Researcher: The binder covers a set of strands and neighbouring loops on a leucine-rich repeat domain-containing protein from a Candidatus Lokiarchaeota archaeon, a surface mixing lysines with aromatic and aliphatic side chains.

The target is: MSDIKFVEYKGVKYKILSDPDHMDFLNLSGLDIEDITDVKNLEKVKNLKSLILKDNRITKIAGLGNLMDLEYLILNGNNIRKIEGLDKLKS

The starting antibody Fv is: VH: EVKLVESGEGLVKPGGSLKLSCAASGFTFSSFFMSWVRQTPEKRLDWVAYIYNKGGGKYYADTVKGRFTISRDNARNTLYLQMSSLKSEDTAMYYCTRLEDNGVNDAFDVWGTGTTVTVSS VL: DIVMTQSQKFMSTSVGDRVSVTCKASQNVEDDLAWYQQKSGQSPKVVIYSADERASGVPDRFTGSGSGTDFTLTISNVQSEDLAEYFCHQDKYFPWTFGGGTKLEIK

The predicted pose of the binder on its target:
């Protein structure tokens, strides 16, 4: 897939952000997300180092298996009860 | 008519605090990412802070991190900047700005009229 | 931090002329570059975004060009209302940074 510059949730685009050291990150905090797989194009994102999902309504960590470069996953403020799909992540 | 109007101007001493407000009208405020940009007396433009449409993402320039807090009240169509531990280099005209097409174009497509903060002994 | 350099602080021109305002980024910012116009006593206003896309309502005599580190705002057929200060701004990398500005004077 081509490099994706944004993801989409409930009709709103959220840009992948960068710092000068090319630490690409995506912040999806505070969006009342219940199911991470409802975020369009998230599975297509390349080179994402940090995914911030703070203060949502997530109960299950799923749909993150393709984020091979992920080093930081922020999930505080959710209702996590089940963790799946992290065993394929090298970071 | 899309419009942003800042308020909260003030003259404060170093170490003081001030809260700026920005009233938004003419657009669906809760759908847009917002920012504060300031212009120094020397006319330099400095990006200050940036906040997501729902308030979940907040980002700051290094020079203000830990001292300034951006926030928003979507029910009141208002953006805020709480400033503390103010320094003389914080003296500027502060603009409320809107980001065009959240996540695609990062241009500041709407600017307020500005409000002045002066930090002086 | 990415330093945006506008080496020309002042430029003088005449109505009808063509001028180019330059901006150099200290690192590759791709096409994530905007140009802002600020007339005396007014707030800044975006004229170019994404390096070469004109903002709504901006005359076609304004053109942006460049990518990576070297960017140019060209004003063809300069008009008296183009008297302003022009700032470049990169939005590729945090913290987002502005150039120091170029003040265009009309003789």
């Amino acid at each position: 897939m081509s490099d994706i510059k944004f993801v989409e949730y409930k009709g709103v685009k959220y840009k992948i952000l960068s710092d000068p050291d090319h630490m690409d990150f995506l912040n999806l905090s505070g969006l009342d997300i219940e199911d991470i797989t409802d975020v369009k194009n998230l599975e297509k994102v390349k080179n994402l180092k940090s995914l911030i999902l703070k203060d949502n309504r997530i109960t299950k960590i799923a749909g993150l298996g393709n984020l091979m470069d992920l080093e930081y996953l922020i999930l505080n403020g959710n209702n996590i009860r089940k963790i799946e799909g992290l065993d394929k992540l090298k970071s | 008519e899309v419009k942003l109007v800042e308020s909260g101007e003030g003259l404060v001493k170093p170490g003081g605090s001030l809260k700026l407000s920005c009233a938004a009208s003419g657009f669906t405020f809760s759908s847009f990412f917002m920012s504060w940009v300031r212009q120094t007396p020397e006319k330099r433009l400095d990006w200050v802070a940036y906040i997501y449409n729902k308030g979940g993402g907040k980002y700051y320039a290094d020079t203000v991190k830990g001292r300034f807090t951006i926030s928003r009240d979507n029910a009141r169509n208002t953006l805020y900047l709480q400033m503390s531990s103010l320094k003389s280099e914080d003296t500027a005209m502060y603009y409320c700005t809107r980001l065009e097409d959240n996540g695609v174009n990062d241009a500041f497509d709407v600017w307020g009229t500005g409000t002045t903060v002066t930090v002086s002994s | 931090d990415i330093v945006m350099t506008q080496s020309q602080k002042f430029m003088s021109t005449s109505v009808g002329d063509r001028v180019s305002v330059t901006c150099k980024a200290s690192q590759n910012v791709e096409d994530d570059l905007a140009w802002y116009q600020q007339k005396s006593g007014q707030s800044p206003k975006v004229v170019i975004y994404s390096a070469d896309e004109r903002a709504s309502g901006v005359p076609d005599r304004f053109t942006g060009s460049g990518s990576g580190t070297d960017f140019t705002l060209t004003i063809s057929n300069v008009q008296s209302e183009d008297l302003a200060e022009y700032f470049c701004h990169q939005d590729k990398y945090f913290p987002w940074t502005f150039g120091g500005g170029t003040k265009l004077e009309i003789k």

Modeller: All structures and outcomes here are computed, and no experiment supports them. Numbering runs sequentially along each chain. Antibody residues are marked heavy-chain or light-chain, and unmarked ones belong to the target.

Researcher: Heavy-chain Y52 lies against Y14 and N27, hydrogen-bonding to the N27 backbone. Light-chain F94 touches L17 and F25 and pairs backbones with S18. What do heavy-chain Y52F and light-chain F94Y do together?

Modeller: The variant ranks lower. Its placement is too uncertain to read contacts, so neither the removed hydroxyl nor the added one can be blamed alone.

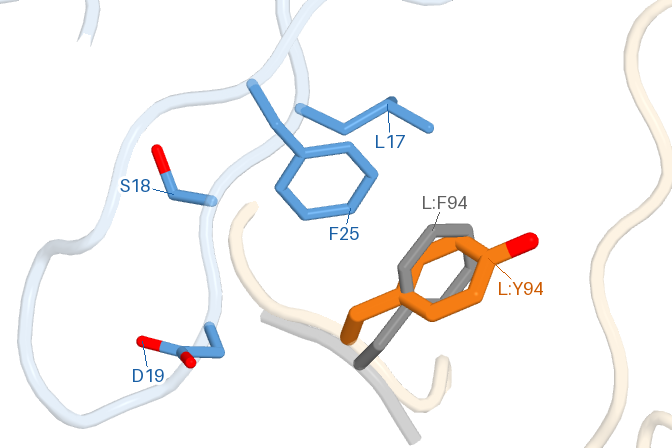
Light-chain F94Y is shown near L17, S18, D19 and F25, with the old side chain gray, the new orange and target residues blue. These views use one predicted model apiece and draw its polar contacts as dashes; some don't hold up in repeat predictions, and the text doesn't count them.

Researcher: Heavy-chain G103, in CDR-H3, grazes K13 and K15. What about G103F?

Modeller: The ranking holds about level. The ring rests on K13, apparently fitting without adding much.

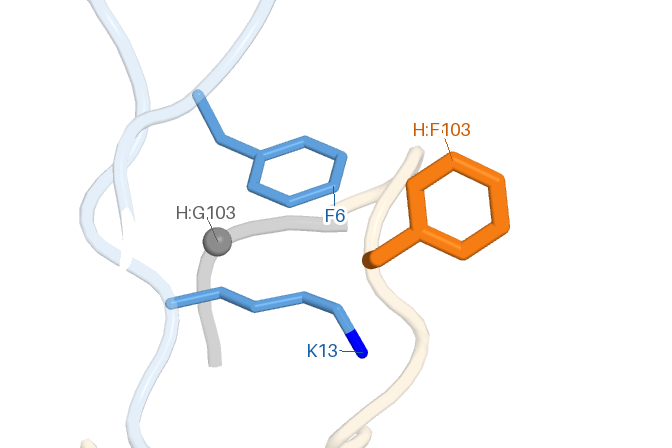
Heavy-chain G103F appears with F6 and K13, the old binder overlaid on the new pose.

Researcher: Heavy-chain D106 forms a salt bridge with K15. Suppose D106E comes with light-chain F94L, replacing the ring on L17 and F25.

Modeller: The predicted effect is neutral. The glutamate finds no stable partner, while the leucine keeps L17 and the S18 backbone bond. Both losses seem affordable, unless the mutations offset each other.

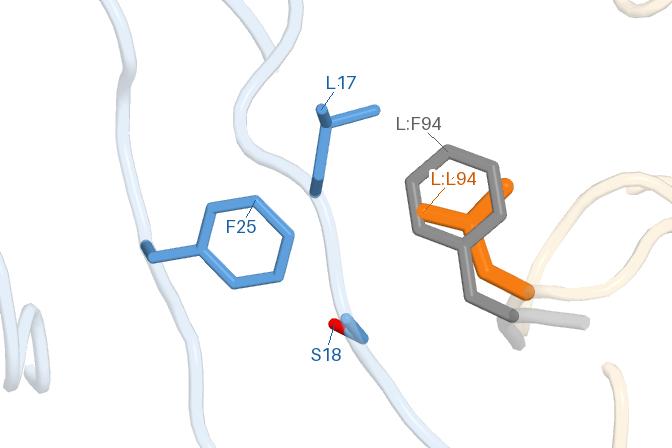
Light-chain F94L is shown beside L17, S18 and F25.

Researcher: Heavy-chain Y59, in CDR-H2, covers L17 and F25 and hydrogen-bonds to N27. How does Y59V fare?

Modeller: It is expected to hurt badly. No reliable pose emerges, but valine is probably too short to cover that hydrophobic patch.

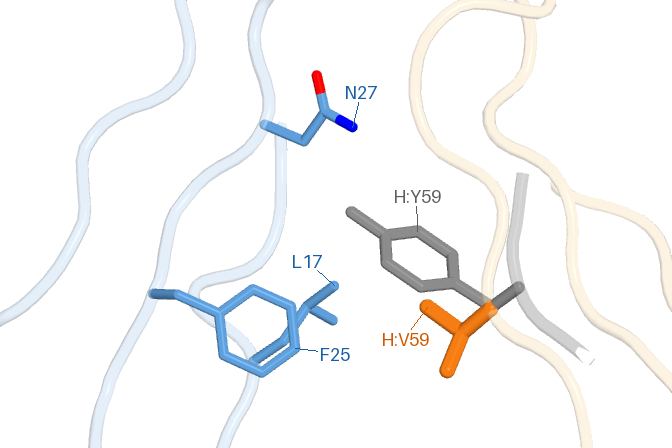
Heavy-chain Y59V is shown with L17, F25 and N27.

Researcher: Light-chain D91, in CDR-L3, only brushes K15. What if D91W accompanies light-chain F94L, at the L17 and F25 contact?

Modeller: That ranks higher and becomes the working design. The tryptophan still only brushes K15, and the leucine holds L17 and S18. These contacts don't explain the gain, and neither mutation is seen alone.

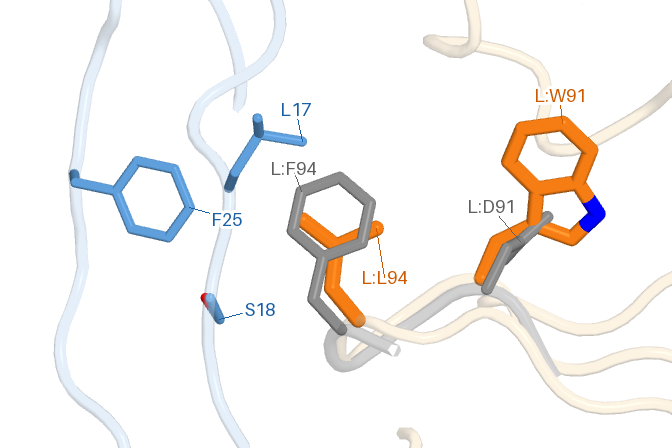
Light-chain F94L and D91W are shown with L17, S18 and F25.

Researcher: Heavy-chain F33, in CDR-H1, sits against Y14. And F33H?

Modeller: The modelled interaction gets stronger, so this joins the working design. Histidine keeps the Y14 contact and hydrogen-bonds to the K13 backbone, probably suiting a spot where a polar strand backbone lies beside a ring. Heavy-chain N53 gains a bond to Y14 and light-chain W91 a backbone bond to K15, though heavy-chain Y52 loses its bond to N27.

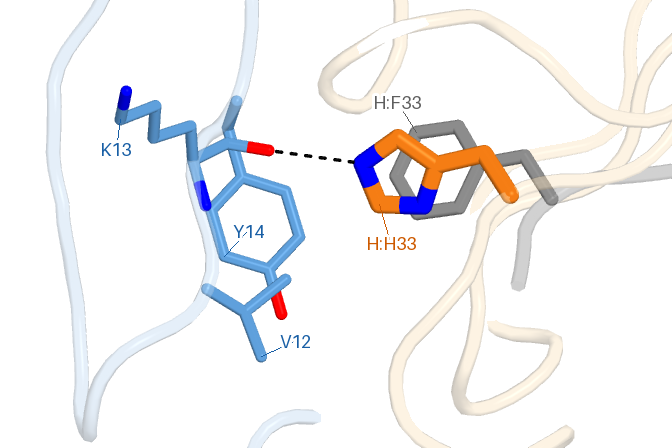
Heavy-chain F33H is shown by V12, K13 and Y14.

Researcher: Take heavy-chain Y59H, at the L17, F25 and N27 contact, with light-chain Y93H, where tyrosine currently lies along S18, D19 and P20.

Modeller: There is little predicted change. Heavy-chain H59 covers L17 and F25 without the N27 bond, light-chain H93 bonds to S18, and the light-chain W91 bond disappears. Given the valine result, a ring at heavy-chain 59 may matter more than its hydroxyl.

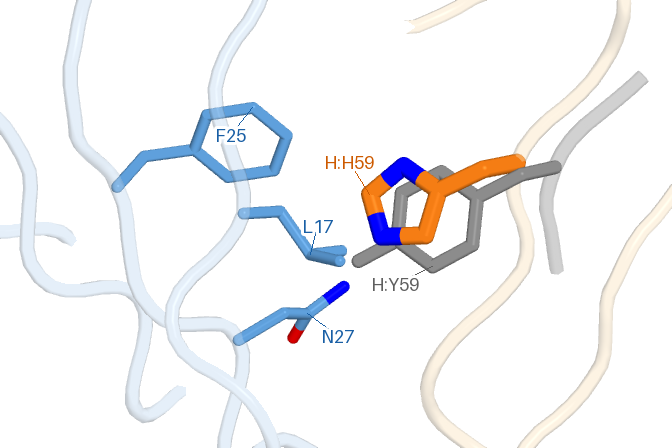
Heavy-chain Y59H is shown against L17, F25 and N27.

Researcher: Heavy-chain Y50 makes only glancing contact with L17. What follows from Y50R?

Modeller: It is far inferior by the score. Arginine hardly reaches L17 either. Heavy-chain Y52 regains its N27 bond, but heavy-chain D106 and light-chain W91 lose their links to K15, and light-chain W96 comes off L17. The tyrosine may support its neighbours in a way a flexible, charged side chain cannot.

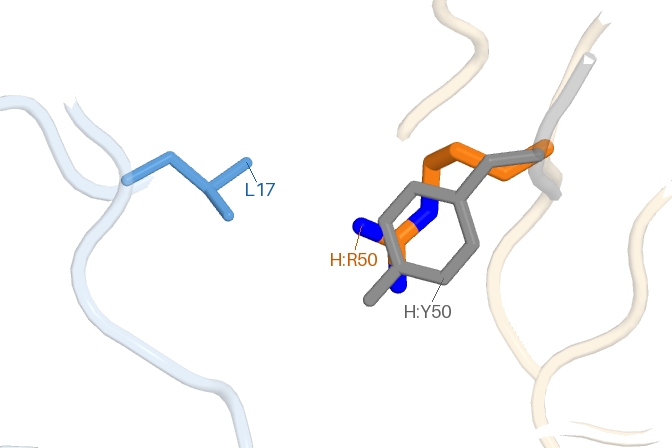
Heavy-chain Y50R is shown near L17.

Researcher: Heavy-chain G56 skims N27 and S29, and light-chain D32 has a salt bridge with K5. How do heavy-chain G56R and light-chain D32G compare?

Modeller: They rank about even with the working design. Arginine reaches G30 and forms a salt bridge with D55, while the K5 bridge and the light-chain W91 bond go. A gain could be cancelling a loss, or both could be minor.

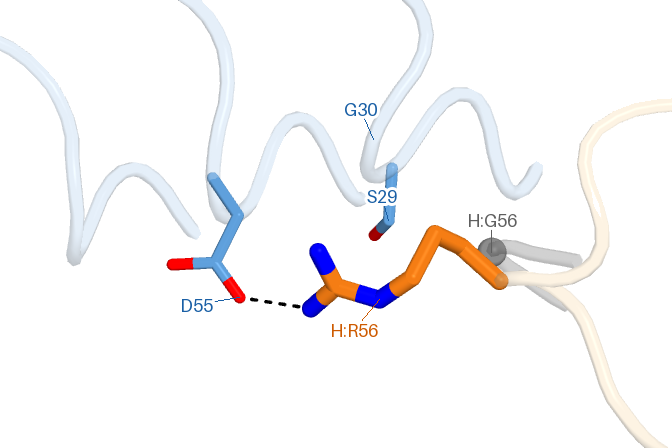
Heavy-chain G56R is shown with S29, G30 and D55.

Researcher: Heavy-chain Y52 rests on Y14 and N27, and heavy-chain N53 hydrogen-bonds to Y14. What of Y52M with N53Y?

Modeller: The predicted effect is negative. Methionine keeps both contacts, and the new tyrosine keeps the bond while adding packing on V12, Y14 and L31. Heavy-chain K54 gains a salt bridge to target D32, and the light-chain W91 bond is lost. The contacts give no clear reason for the drop.

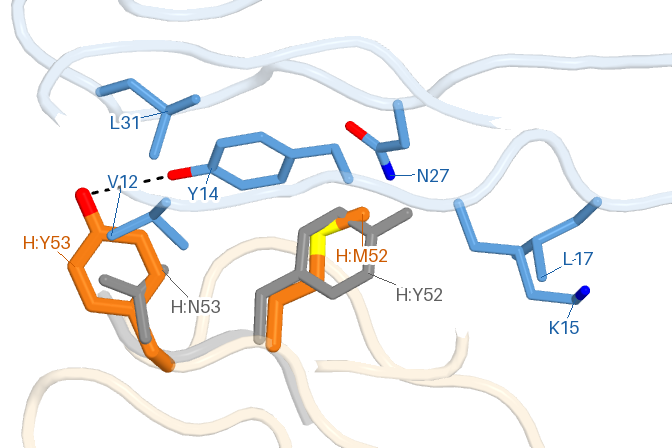
Heavy-chain Y52M and N53Y are shown among V12, Y14, K15, L17, N27 and L31.

Researcher: Light-chain E30 scarcely meets K5, and light-chain Y93 lines S18, D19 and P20. Do E30L and Y93R change anything?

Modeller: The ranking barely moves. Leucine makes no lasting contact, arginine lies on D19 and P20, and the light-chain W91 bond drops out. Both positions look tolerant.

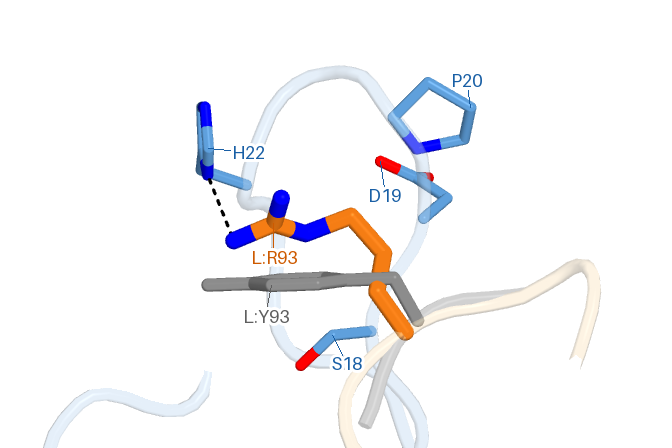
Light-chain Y93R is shown beside S18, D19, P20 and H22.

Researcher: And heavy-chain G56R alone, replacing the glycine near N27 and S29?

Modeller: Its predicted effect is negligible. The G30 contact and D55 bridge return, and the light-chain W91 bond is again absent. So the new bridge brings no net benefit, and removing light-chain D32 probably costs little.

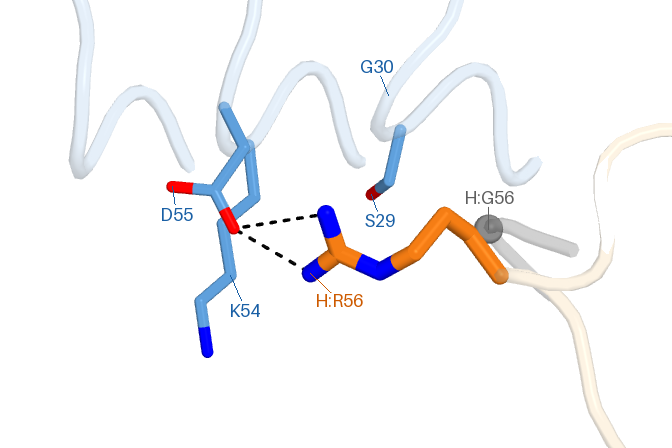
Heavy-chain G56R appears with target S29, G30, K54 and D55.

Researcher: Heavy-chain N53 bonds to Y14, while heavy-chain N102 lightly touches V12, K13 and K15. What about N53Y with N102D?

Modeller: The modelled interaction gets much weaker, with no dependable pose to inspect. Both variants containing heavy-chain N53Y fall back, which casts suspicion on that bulk, but each has a second mutation.

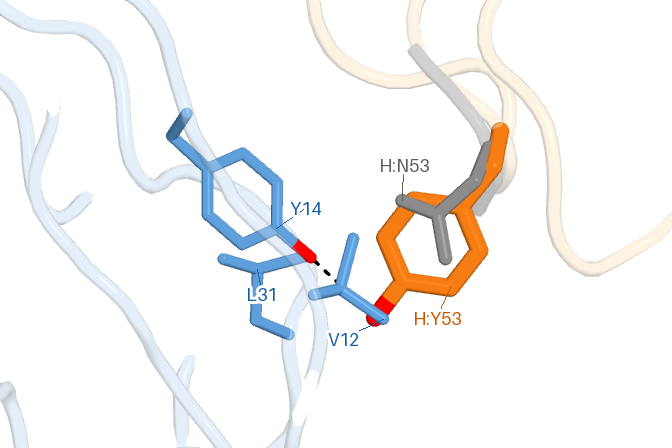
Heavy-chain N53Y is shown near V12, Y14 and L31.

Researcher: Heavy-chain G57 just reaches N27, and light-chain D32 pairs with K5. How do heavy-chain G57A and light-chain D32E do?

Modeller: They are expected to help, and both enter the working design. Alanine's methyl settles against N27, and the longer glutamate bridges both K5 and K15. Either could explain the gain. The light-chain W91 bond goes here too, so it seems dispensable.

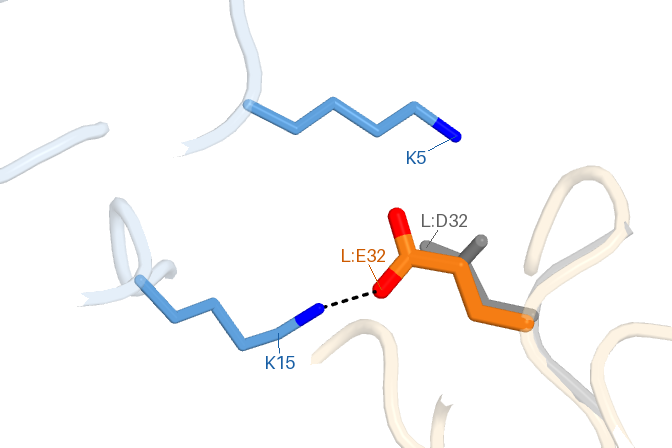
Light-chain D32E is shown with K5 and K15.

Researcher: Heavy-chain D101 lies against K13 in a salt bridge. Light-chain L94 touches L17 and pairs backbones with S18. Consider heavy-chain D101S with light-chain L94Y.

Modeller: This variant is inferior by the score. Serine hardly touches K13, and tyrosine keeps the S18 bond but leaves L17. Heavy-chain V104 shifts from K13 to K5, and a new heavy-chain G103 backbone bond to K13 accompanies it. Losing either the charge pair or the hydrophobic contact could be responsible.

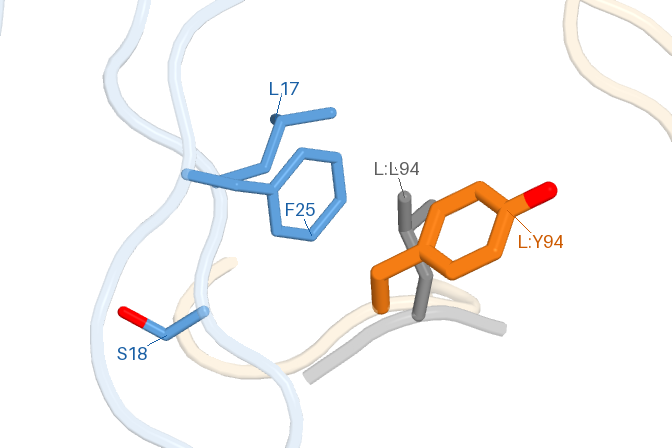
Light-chain L94Y is shown by L17, S18 and F25.

Researcher: Heavy-chain H33 and Y52 both touch Y14, and in the working design they bond to the K13 and N27 backbones respectively. What do H33Y and Y52F give?

Modeller: The pair ranks much lower. Both backbone bonds vanish, the phenylalanine leaves Y14, and heavy-chain N53 loses its Y14 bond. New bonds from CDR-H3 to K13 and K15 don't compensate. The polar network around Y14 probably matters, though the two mutations can't be separated.

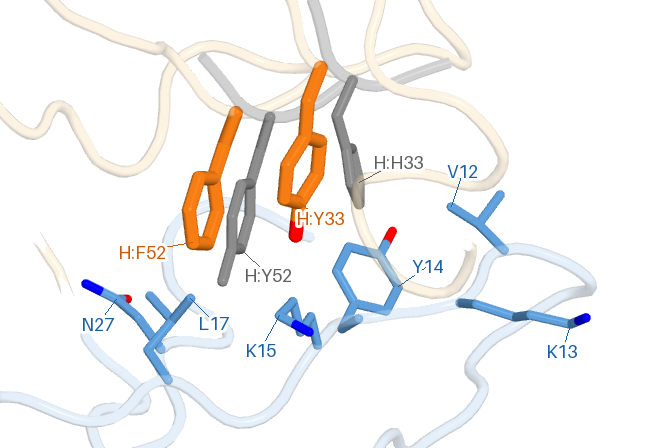
Heavy-chain Y52F and H33Y are shown among V12, K13, Y14, K15, L17 and N27.

Researcher: At those K13 and L17 contacts, what about heavy-chain D101E with light-chain L94I?

Modeller: The prediction is essentially unchanged. Glutamate keeps the K13 bridge, and isoleucine keeps the S18 bond while trading L17 for F25. Preserving charge and hydrophobic character seems sufficient.

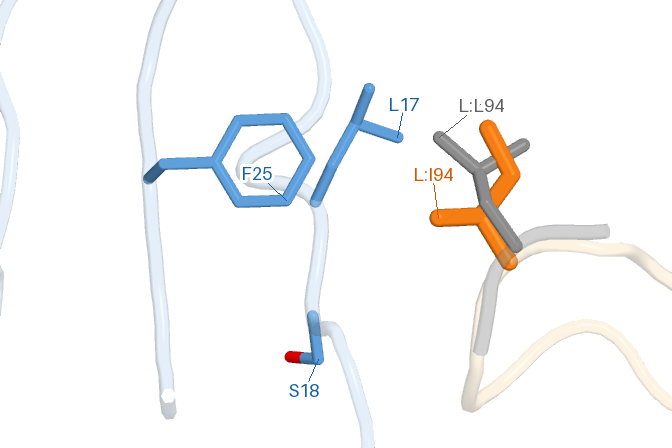
Light-chain L94I is shown with L17, S18 and F25.

Researcher: Which design comes out best overall?

Modeller: The one carrying heavy-chain F33H and G57A with light-chain D32E, D91W and F94L. It ranks far higher than the start, and its predicted interface is moderately confident.

Its sequence is: VH: EVKLVESGEGLVKPGGSLKLSCAASGFTFSSFHMSWVRQTPEKRLDWVAYIYNKGGAKYYADTVKGRFTISRDNARNTLYLQMSSLKSEDTAMYYCTRLEDNGVNDAFDVWGTGTTVTVSS VL: DIVMTQSQKFMSTSVGDRVSVTCKASQNVEDELAWYQQKSGQSPKVVIYSADERASGVPDRFTGSGSGTDFTLTISNVQSEDLAEYFCHQWKYLPWTFGGGTKLEIK

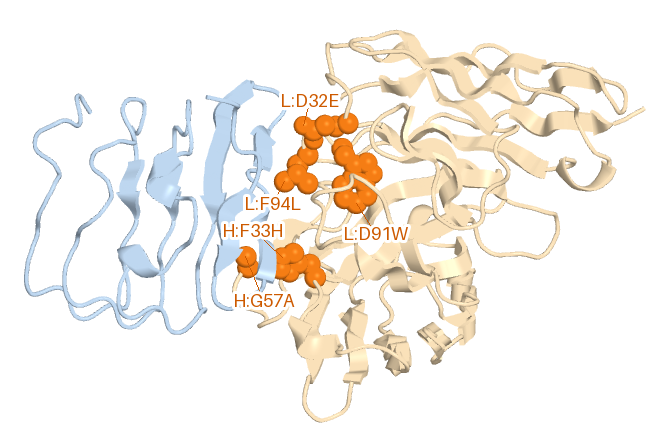
The final complex has the target in pale blue, the binder in pale orange and the changed side chains as orange spheres.

Researcher: So what does this target want from a binder?

Modeller: Around Y14 and N27, the predictions favor side chains that pack and hydrogen-bond: histidine at heavy-chain 33, tyrosine at 52 and asparagine at 53, with alanine nearby at 57. For L17 and F25, they favor a ring at heavy-chain 59 and a hydrophobic residue at light-chain 94, whose backbone pairs with S18. Acids at heavy-chain 101 and 106 and light-chain 31 and 32 meet K13, K15 and K5, though not every bridge appears essential.

The clearest things to avoid are valine at heavy-chain 59 and arginine at heavy-chain 50. Replacing heavy-chain Y52, or putting tyrosine at heavy-chain 53 or light-chain 94, also looks unfavorable, although that evidence comes only from paired mutations.